Binder design review: DUF5071 domain-containing protein from Bacteroidota

Target sequence: MQPQLPKHKGDLEAIADLKNYSYEQVKPIVPELLTWLQDLNWPVAGPIALYLQSIAKHITDDIIAILRGQDEVWKYWLVLVFGTNATAPIDPKLLAEFKRIATQPTKAEIAEETQELALEVIKKTKT

Starting binder: MEDEPVTKEEVIEILKKERKSNPAIFSPRDEKSFLEMVLYQPEEIELTKKEVEFLIGIFKRLVKRGLLYYDPDDN

Modelled complex:
């Protein structure tokens, strides 16, 4: 069986077995899976976020590319998923990007409250 | 780590705890929306307690920001 992408925001059936795939099996579709985190209010976004968190160490560069982009809402949710709500130690390269947002945010990152979220990541890693 | 699946009843109990801790944030409608998100999967899909707590963390942020289940296309 091969991993599938949702056909629409509520296509939970298409991704029902997503958690059973290894990184190697999903590697070609990781960028597309990440696009489904642009709005965590979408029904498929939570389950996809949960899966991507389980393989976060393999996709650090993909995450960082988005964090350095211009989709401010997408950046906010990625800091939440892979930083604030991380269930495992955060890759040092990714943590450095969270620290950059926390200490040297852009105006857009401040306005979207992404800096505030990154500060929570820093606080969490100290305690 | 090791997947120890939770039942629907256990998810409801976790949500009850969260609602007691955050009564100004969670409503019964929010609980229903969360259950639909995590339990709308085929019957063979199981989540561990840690996985449920991860999803609750996302859900709490959506509620806090007033963004819960507002789809611009509204179905």
């Amino acid at each position: 069986m091969q991993p599938q992408l949702p056909k629409h925001k509520g296509d939970l059936e298409a991704i029902a077995d997503l958690k059973n795939y290894s990184y190697e099996q999903v590697k070609p579709i990781v960028p597309e899976l990440l696009t489904w985190l642009q709005d965590l209010n979408w029904p498929v976004a939570g389950p996809i976020a949960l899966y991507l968190q389980s393989i976060a160490k393999h996709i650090t560069d993909d995450i960082i590319a988005i964090l350095r982009g211009q989709d401010e809402v997408w950046k906010y949710w990625l800091v939440l998923v892979f930083g604030t709500n991380a269930t495992a130690p955060i890759d040092p390269k990714l943590l450095a990007e969270f620290k950059r947002i926390a200490t040297q945010p852009t105006k857009a990152e401040i306005a979207e409250e992404t800096q505030e979220l990154a500060l929570e990541v820093i606080k969490k890693t100290k305690t | 780590m090791e997947d120890e699946p939770v039942t629907k009843e256990e998810v409801i109990e976790i949500l009850k705890k969260e609602r007691k801790s955050n009564p100004a944030i969670f409503s019964p409608r929010d609980e229903k929306s969360f259950l639909e998100m995590v339990l709308y999967q085929p019957e063979e899909i199981e989540l561990t307690k840690k996985e449920v707590e991860f999803l609750i963390g996302i859900f709490k942020r959506l509620v806090k920001r007033g963004l819960l289940y507002y789809d611009p296309d509204d179905n």

Nothing was measured experimentally; all structures and binding effects are computational predictions.

1. Predicted affinity after L67K, Y69P and Y70F, all in the binder's tail loop, stood about level with that of the starting design. K67 gave up leucine's packing on target W77 and backbone hydrogen bond to target N41, but formed a salt bridge with target D39. P69 lost tyrosine's hold on N41, while F70 reached target P43. Gains and losses may have cancelled, and the start remained the working design.

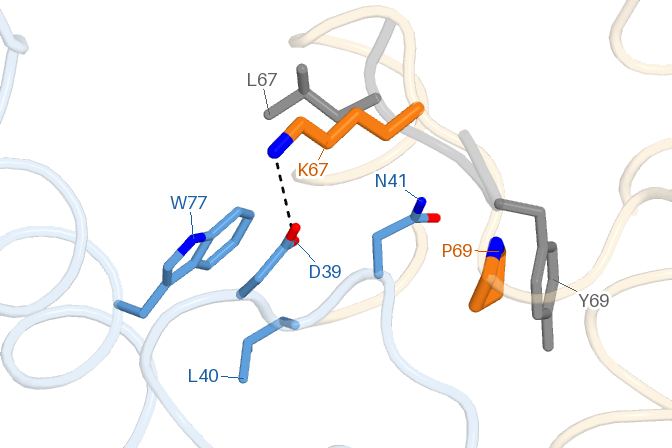
L67K and Y69P beside target D39, L40, N41 and W77, with old side chains gray, new ones orange and target residues blue. In every panel, a dashed line is a polar contact in that particular model; the text follows the consensus of the predictions, so the two can differ.

2. Relative to the working design, Q41I in helix 2 strengthened the predicted association with the target. Glutamine had only grazed target L12 and P47, whereas isoleucine packed against both, and neighboring binder I45 also settled on P47. A branched hydrocarbon probably suited this nonpolar patch better than an amide did. The change was carried forward.

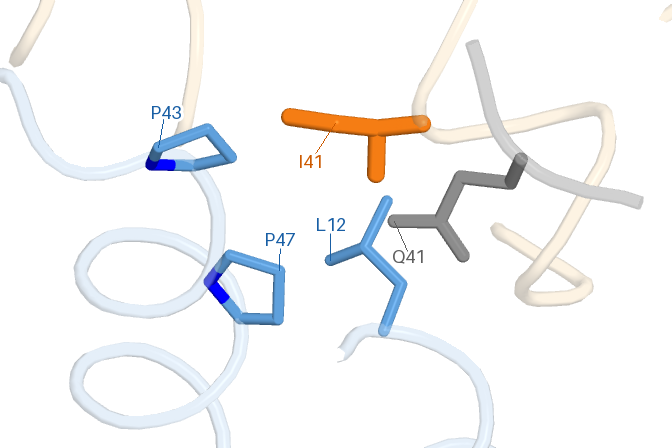
Q41I near target L12, P43 and P47, with the old binder laid onto the new pose.

3. The binder was altered by E44Y in helix 2 and Y70F in the tail, and its modelled grip tightened. Y44 kept glutamate's contact with target L12 and extended to target E13, plausibly covering more surface while removing a negative charge near an acidic residue. Position 70 had no lasting contact before or after, so Y44 was the likelier contributor, though it was not tested alone. Both changes were kept.

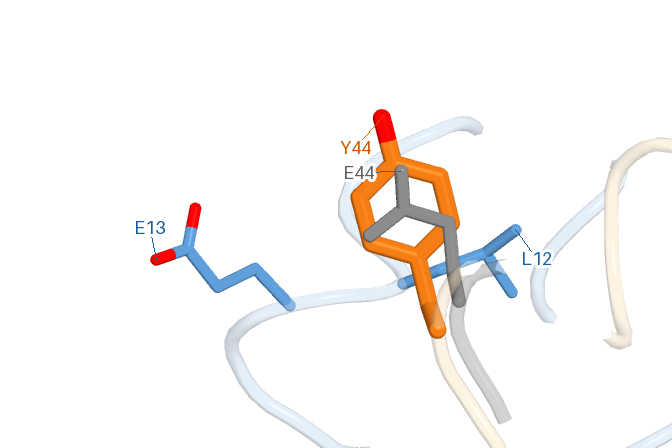
E44Y beside target L12 and E13.

4. The variant with R65K in helix 3 and D73Y in the tail was predicted to bind worse than the working design. Lysine retained the contacts with target Y76 and E112 and added target W77, but lost arginine's hydrogen bond to the E112 backbone. Position 73 stayed off the target, and binder R61 lost its hydrogen bond to Y76. Neither change could be blamed individually, and neither was kept.

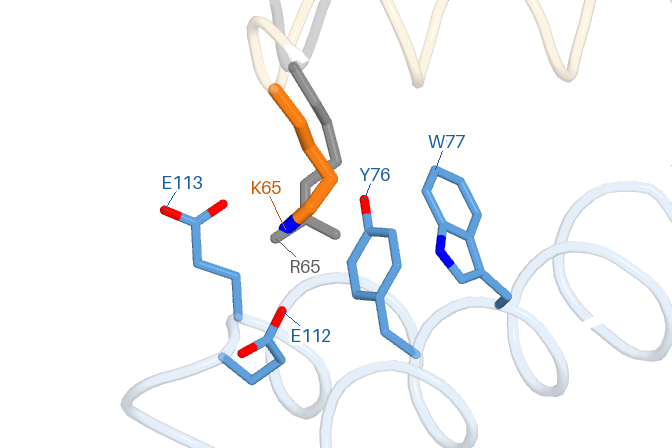
R65K among target Y76, W77, E112 and E113.

5. Computed affinity after I45R, L68V and D74P stood far below that of the working design. I45, in the loop after helix 2, had packed on target I15, A16 and P47; arginine found no stable contact. The tail positions 68 and 74 had little contact in either form. Putting a charge in place of a well-seated nonpolar side chain was the likeliest cause, and the variant was dropped.

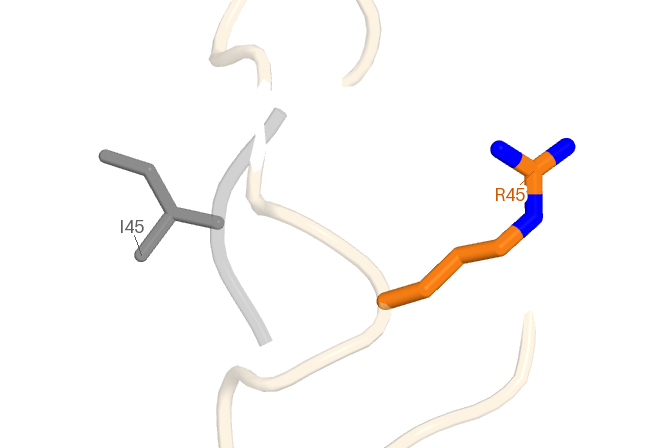
I45R, with the old binder laid onto the new pose and no target residue close enough to be drawn.

6. Together, Y40R, E51I and L68W greatly weakened the predicted association. Y40 in helix 2 had rested on target L12, E51 in helix 3 had paired with target K19 and touched L50, and L68 had only brushed target N41. The variant could not be placed reliably on the target, so its contacts were unknown. Losing the ring or the charge pair could have mattered, and the working design stood.

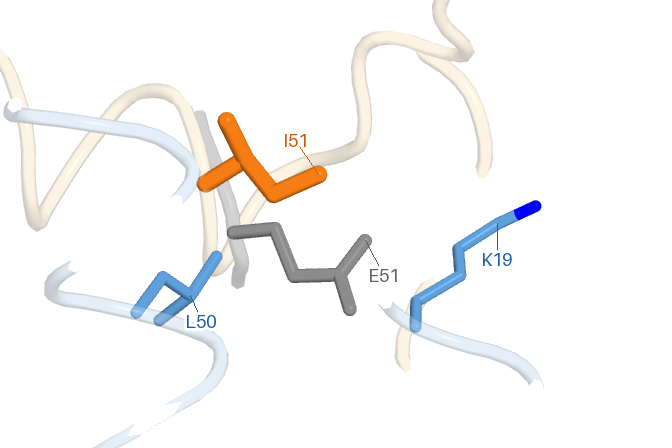
E51I with target K19 and L50.

7. With M37E in helix 2, L55S in helix 3 and L67S in the tail, the binder's modelled grip loosened sharply. M37 had packed on target N41 and P43, L55 on target G46 and P47, and L67 on target W77. Their polar replacements hardly reached the target. The combined loss of nonpolar packing probably explained the drop, and none was kept.

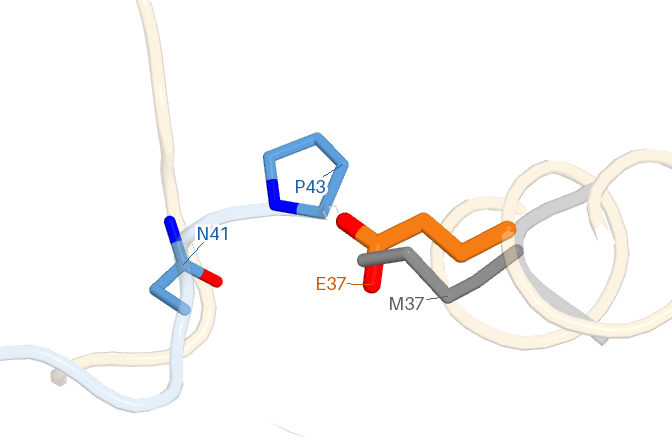
M37E near target N41 and P43.

8. Relative to the working design, L62R in helix 3 with N75Q at the tail's end was expected to bind worse. Arginine kept leucine's contacts with target L40, N41 and W77 and added a hydrogen bond to N41, while Q75 let go of target H8. The new bond may not have repaid the cost of holding a charge against L40 and W77. The variant was set aside.

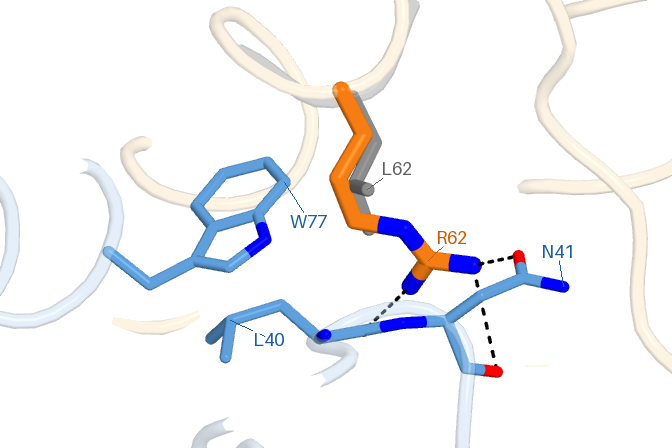
L62R beside target L40, N41 and W77.

9. Predicted affinity after L67F alone stood below that of the working design. Leucine had packed against target W77, but phenylalanine lost that contact and only skimmed target N41. The rigid ring apparently fitted poorly here, and unlike the lysine of variant 1 it offered no salt bridge in exchange. L67 stayed.

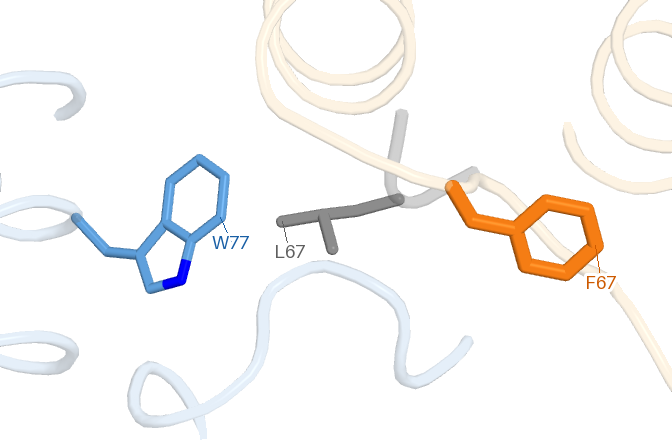
L67F beside target W77.

10. The combination of L47E, F54T and R61V greatly weakened the computed association. Loop residue L47 had been peripheral. In helix 3, F54 had covered target A49, L50, Q53, N85 and T87, while R61 had engaged target Y76, W77, L80 and E120. No dependable bound arrangement emerged, so blame could not be assigned, although threonine could hardly have matched the ring's coverage. The variant was dropped.

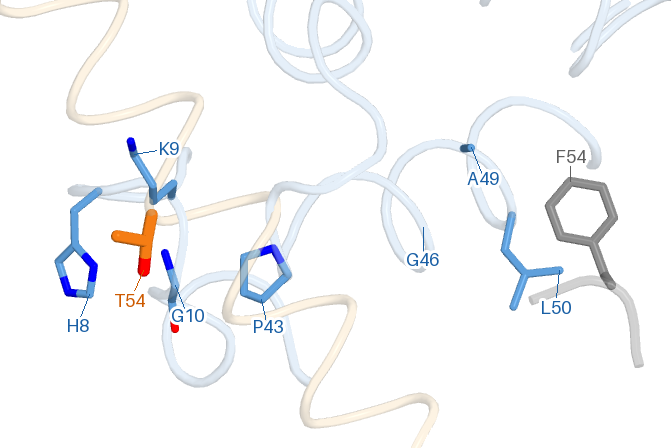
F54T, with the variant laid onto the earlier design's pose and target H8, K9, G10, P43, G46, A49 and L50 drawn.

11. The binder was altered by M37H, R65K and N75Q, and its predicted grip tightened. H37 kept methionine's contact with target N41 but left P43. K65 stayed on target Y76 and switched its salt bridge from E112 to E113, Q75 disengaged, and binder L67 regained its backbone hydrogen bond to N41. These contacts did not clearly explain the gain. R65K and N75Q had each appeared in a poorer variant, which pointed tentatively to M37H. All three were carried forward.

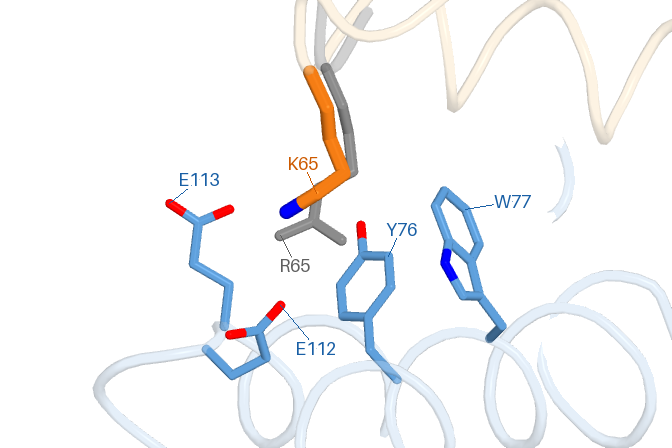
R65K among target Y76, W77, E112 and E113.

12. The variant with P42M, L55Y and D73Y was expected to bind better than the working design. Y55 spanned target G46 and P47, where leucine had by then touched only G46; a flat ring can lie well against glycine and proline. M42 in helix 2 and Y73 in the tail had no lasting target contact, but binder H37 gained a hydrogen bond to target N41 and binder Y40 reached target G10. Y55 was a plausible but unproven source of the gain, and all three changes were kept.

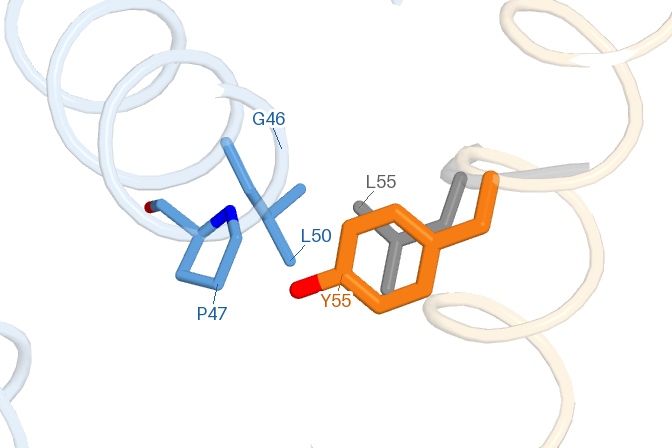
L55Y beside target G46, P47 and L50.

13. Modelled affinity after Y40L and L62R stood far below that of the working design. L40 of the binder still packed on target L12 and P43 but lost tyrosine's hydrogen bond to the target G10 backbone. R62 left target L40 for a salt bridge with target D39, and binder H37 lost its hydrogen bond to N41. Either change could have contributed, and both were discarded.

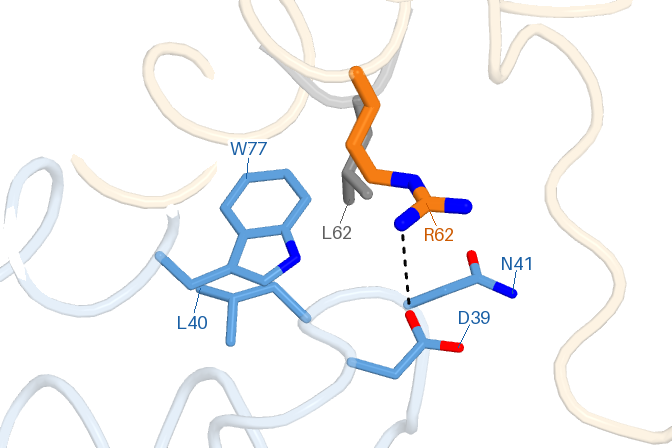
L62R among target D39, L40, N41 and W77.

14. Relative to the working design, D3N, L62R and P72I greatly weakened the predicted association. Position 3 lay away from the interface, and tail residue I72, like the proline, only grazed target P43. R62 again traded target L40 for D39, making it the main suspect. The working design was unchanged.

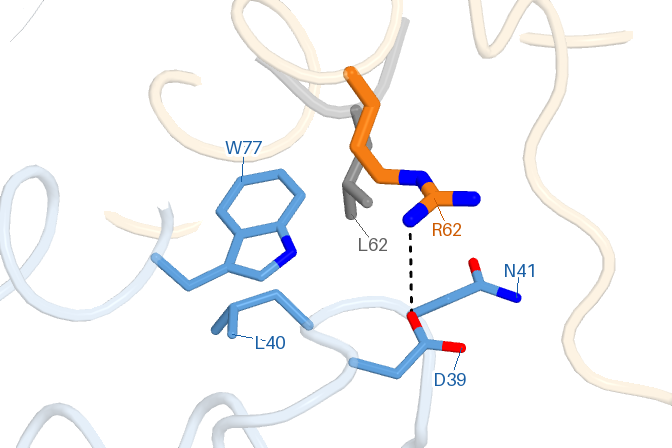
L62R with target D39, L40, N41 and W77.

15. The binder was altered by L62R alone, and its computed grip loosened sharply. Arginine paired with target D39 but abandoned target L40, while binder H37 lost its hydrogen bond to N41 and binder K65 slipped off W77. This change was thus sufficient for a large drop. Since variant 8 had also suffered with the L40 contact intact, the site probably disfavored arginine's charge or length. L62 stayed.

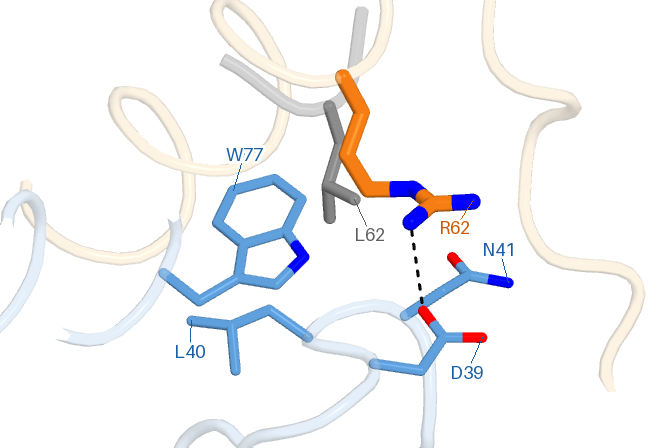
L62R beside target D39, L40, N41 and W77.

16. Relative to the working design, E53L with L62R was predicted to bind far worse. Position 53 in helix 3 made no lasting target contact as either residue, and R62 repeated its shift from target L40 to D39. The added leucine brought no evident rescue, and the variant was dropped.

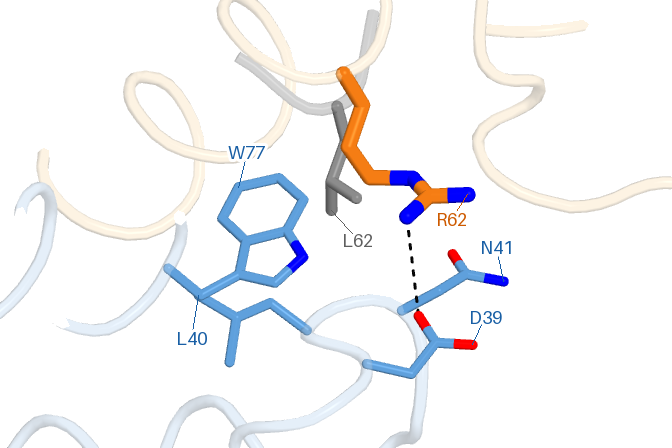
L62R near target D39, L40, N41 and W77.

17. Predicted affinity after F59A, R61A and P72I stood about level with that of the working design. Position 59 in helix 3 stayed clear of the target. A61 lost the salt bridge to target E120 but packed on target W77 and L80, and I72 settled on target P43. The salt bridge seemed dispensable, though new packing may have masked its loss. The changes were not adopted.

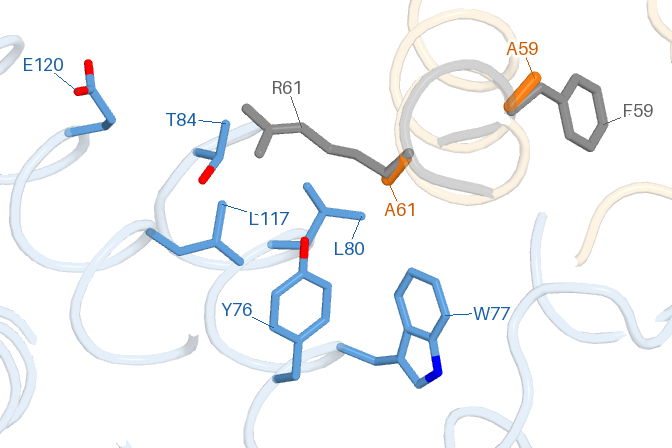
R61A and F59A with target Y76, W77, L80, T84, L117 and E120.

18. Relative to the working design, Y40W and R61E left the predicted association essentially unaltered. W40 retained target L12 but lost tyrosine's contacts with G10 and P43. E61 gave up target E120, yet hydrogen-bonded to target Y76 and packed on Y76, W77 and L80. Tolerance of a reversed charge again suggested that the E120 pairing was not essential. The working design was retained.

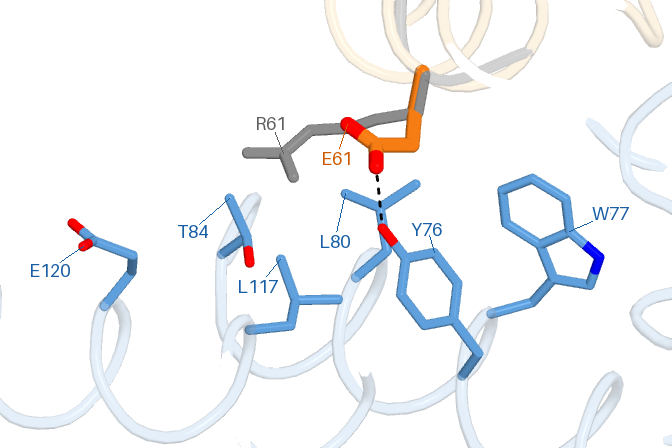
R61E among target Y76, W77, L80, T84, L117 and E120.

The best design overall was variant 12, carrying M37H, Q41I, P42M, E44Y, L55Y, R65K, Y70F, D73Y and N75Q. It was predicted to bind far better than the start, with a confidently modelled interface.

Final binder: MEDEPVTKEEVIEILKKERKSNPAIFSPRDEKSFLEHVLYIMEYIELTKKEVEFYIGIFKRLVKKGLLYFDPYDQ

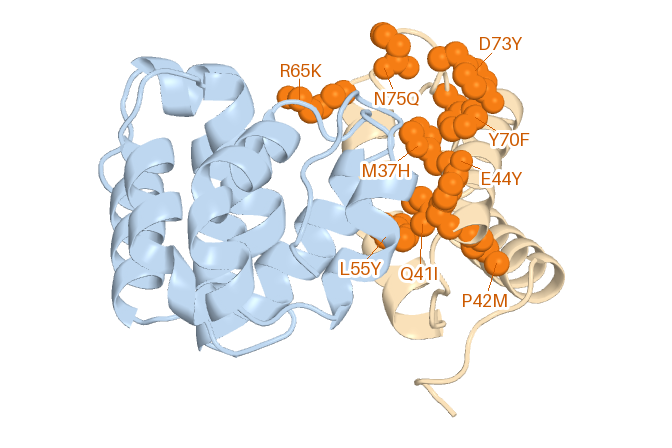
The final complex, with the target pale blue, the binder pale orange and side chains that differ from the start as orange spheres.

The predictions favored broad nonpolar and aromatic coverage of this target. Around target L12, A16 and P47, that meant isoleucine at binder positions 41 and 45, flanked by aromatic rings at 40 and 44. Along helix 3, it meant F54 over target A49, L50 and Q53, Y55 over target G46 and P47, and I58 and L62 against target L40, with L62 also meeting W77. The evidence from single changes supported isoleucine over glutamine at 41, leucine over arginine at 62 and leucine over phenylalanine at 67; the other preferences rested on grouped changes or contacts alone.

Polar contacts completed the modelled interface: binder H37 and the Y69 backbone bonded to target N41, the binder E46 backbone to target K19, and binder K65 paired with target E112. Position 61 appeared permissive, accepting alanine or glutamate alongside other changes. The predictions argued most firmly against arginine at 62, even when it gained a salt bridge, and more tentatively against charged or small polar replacements for the packing residues at 45, 54 and 55.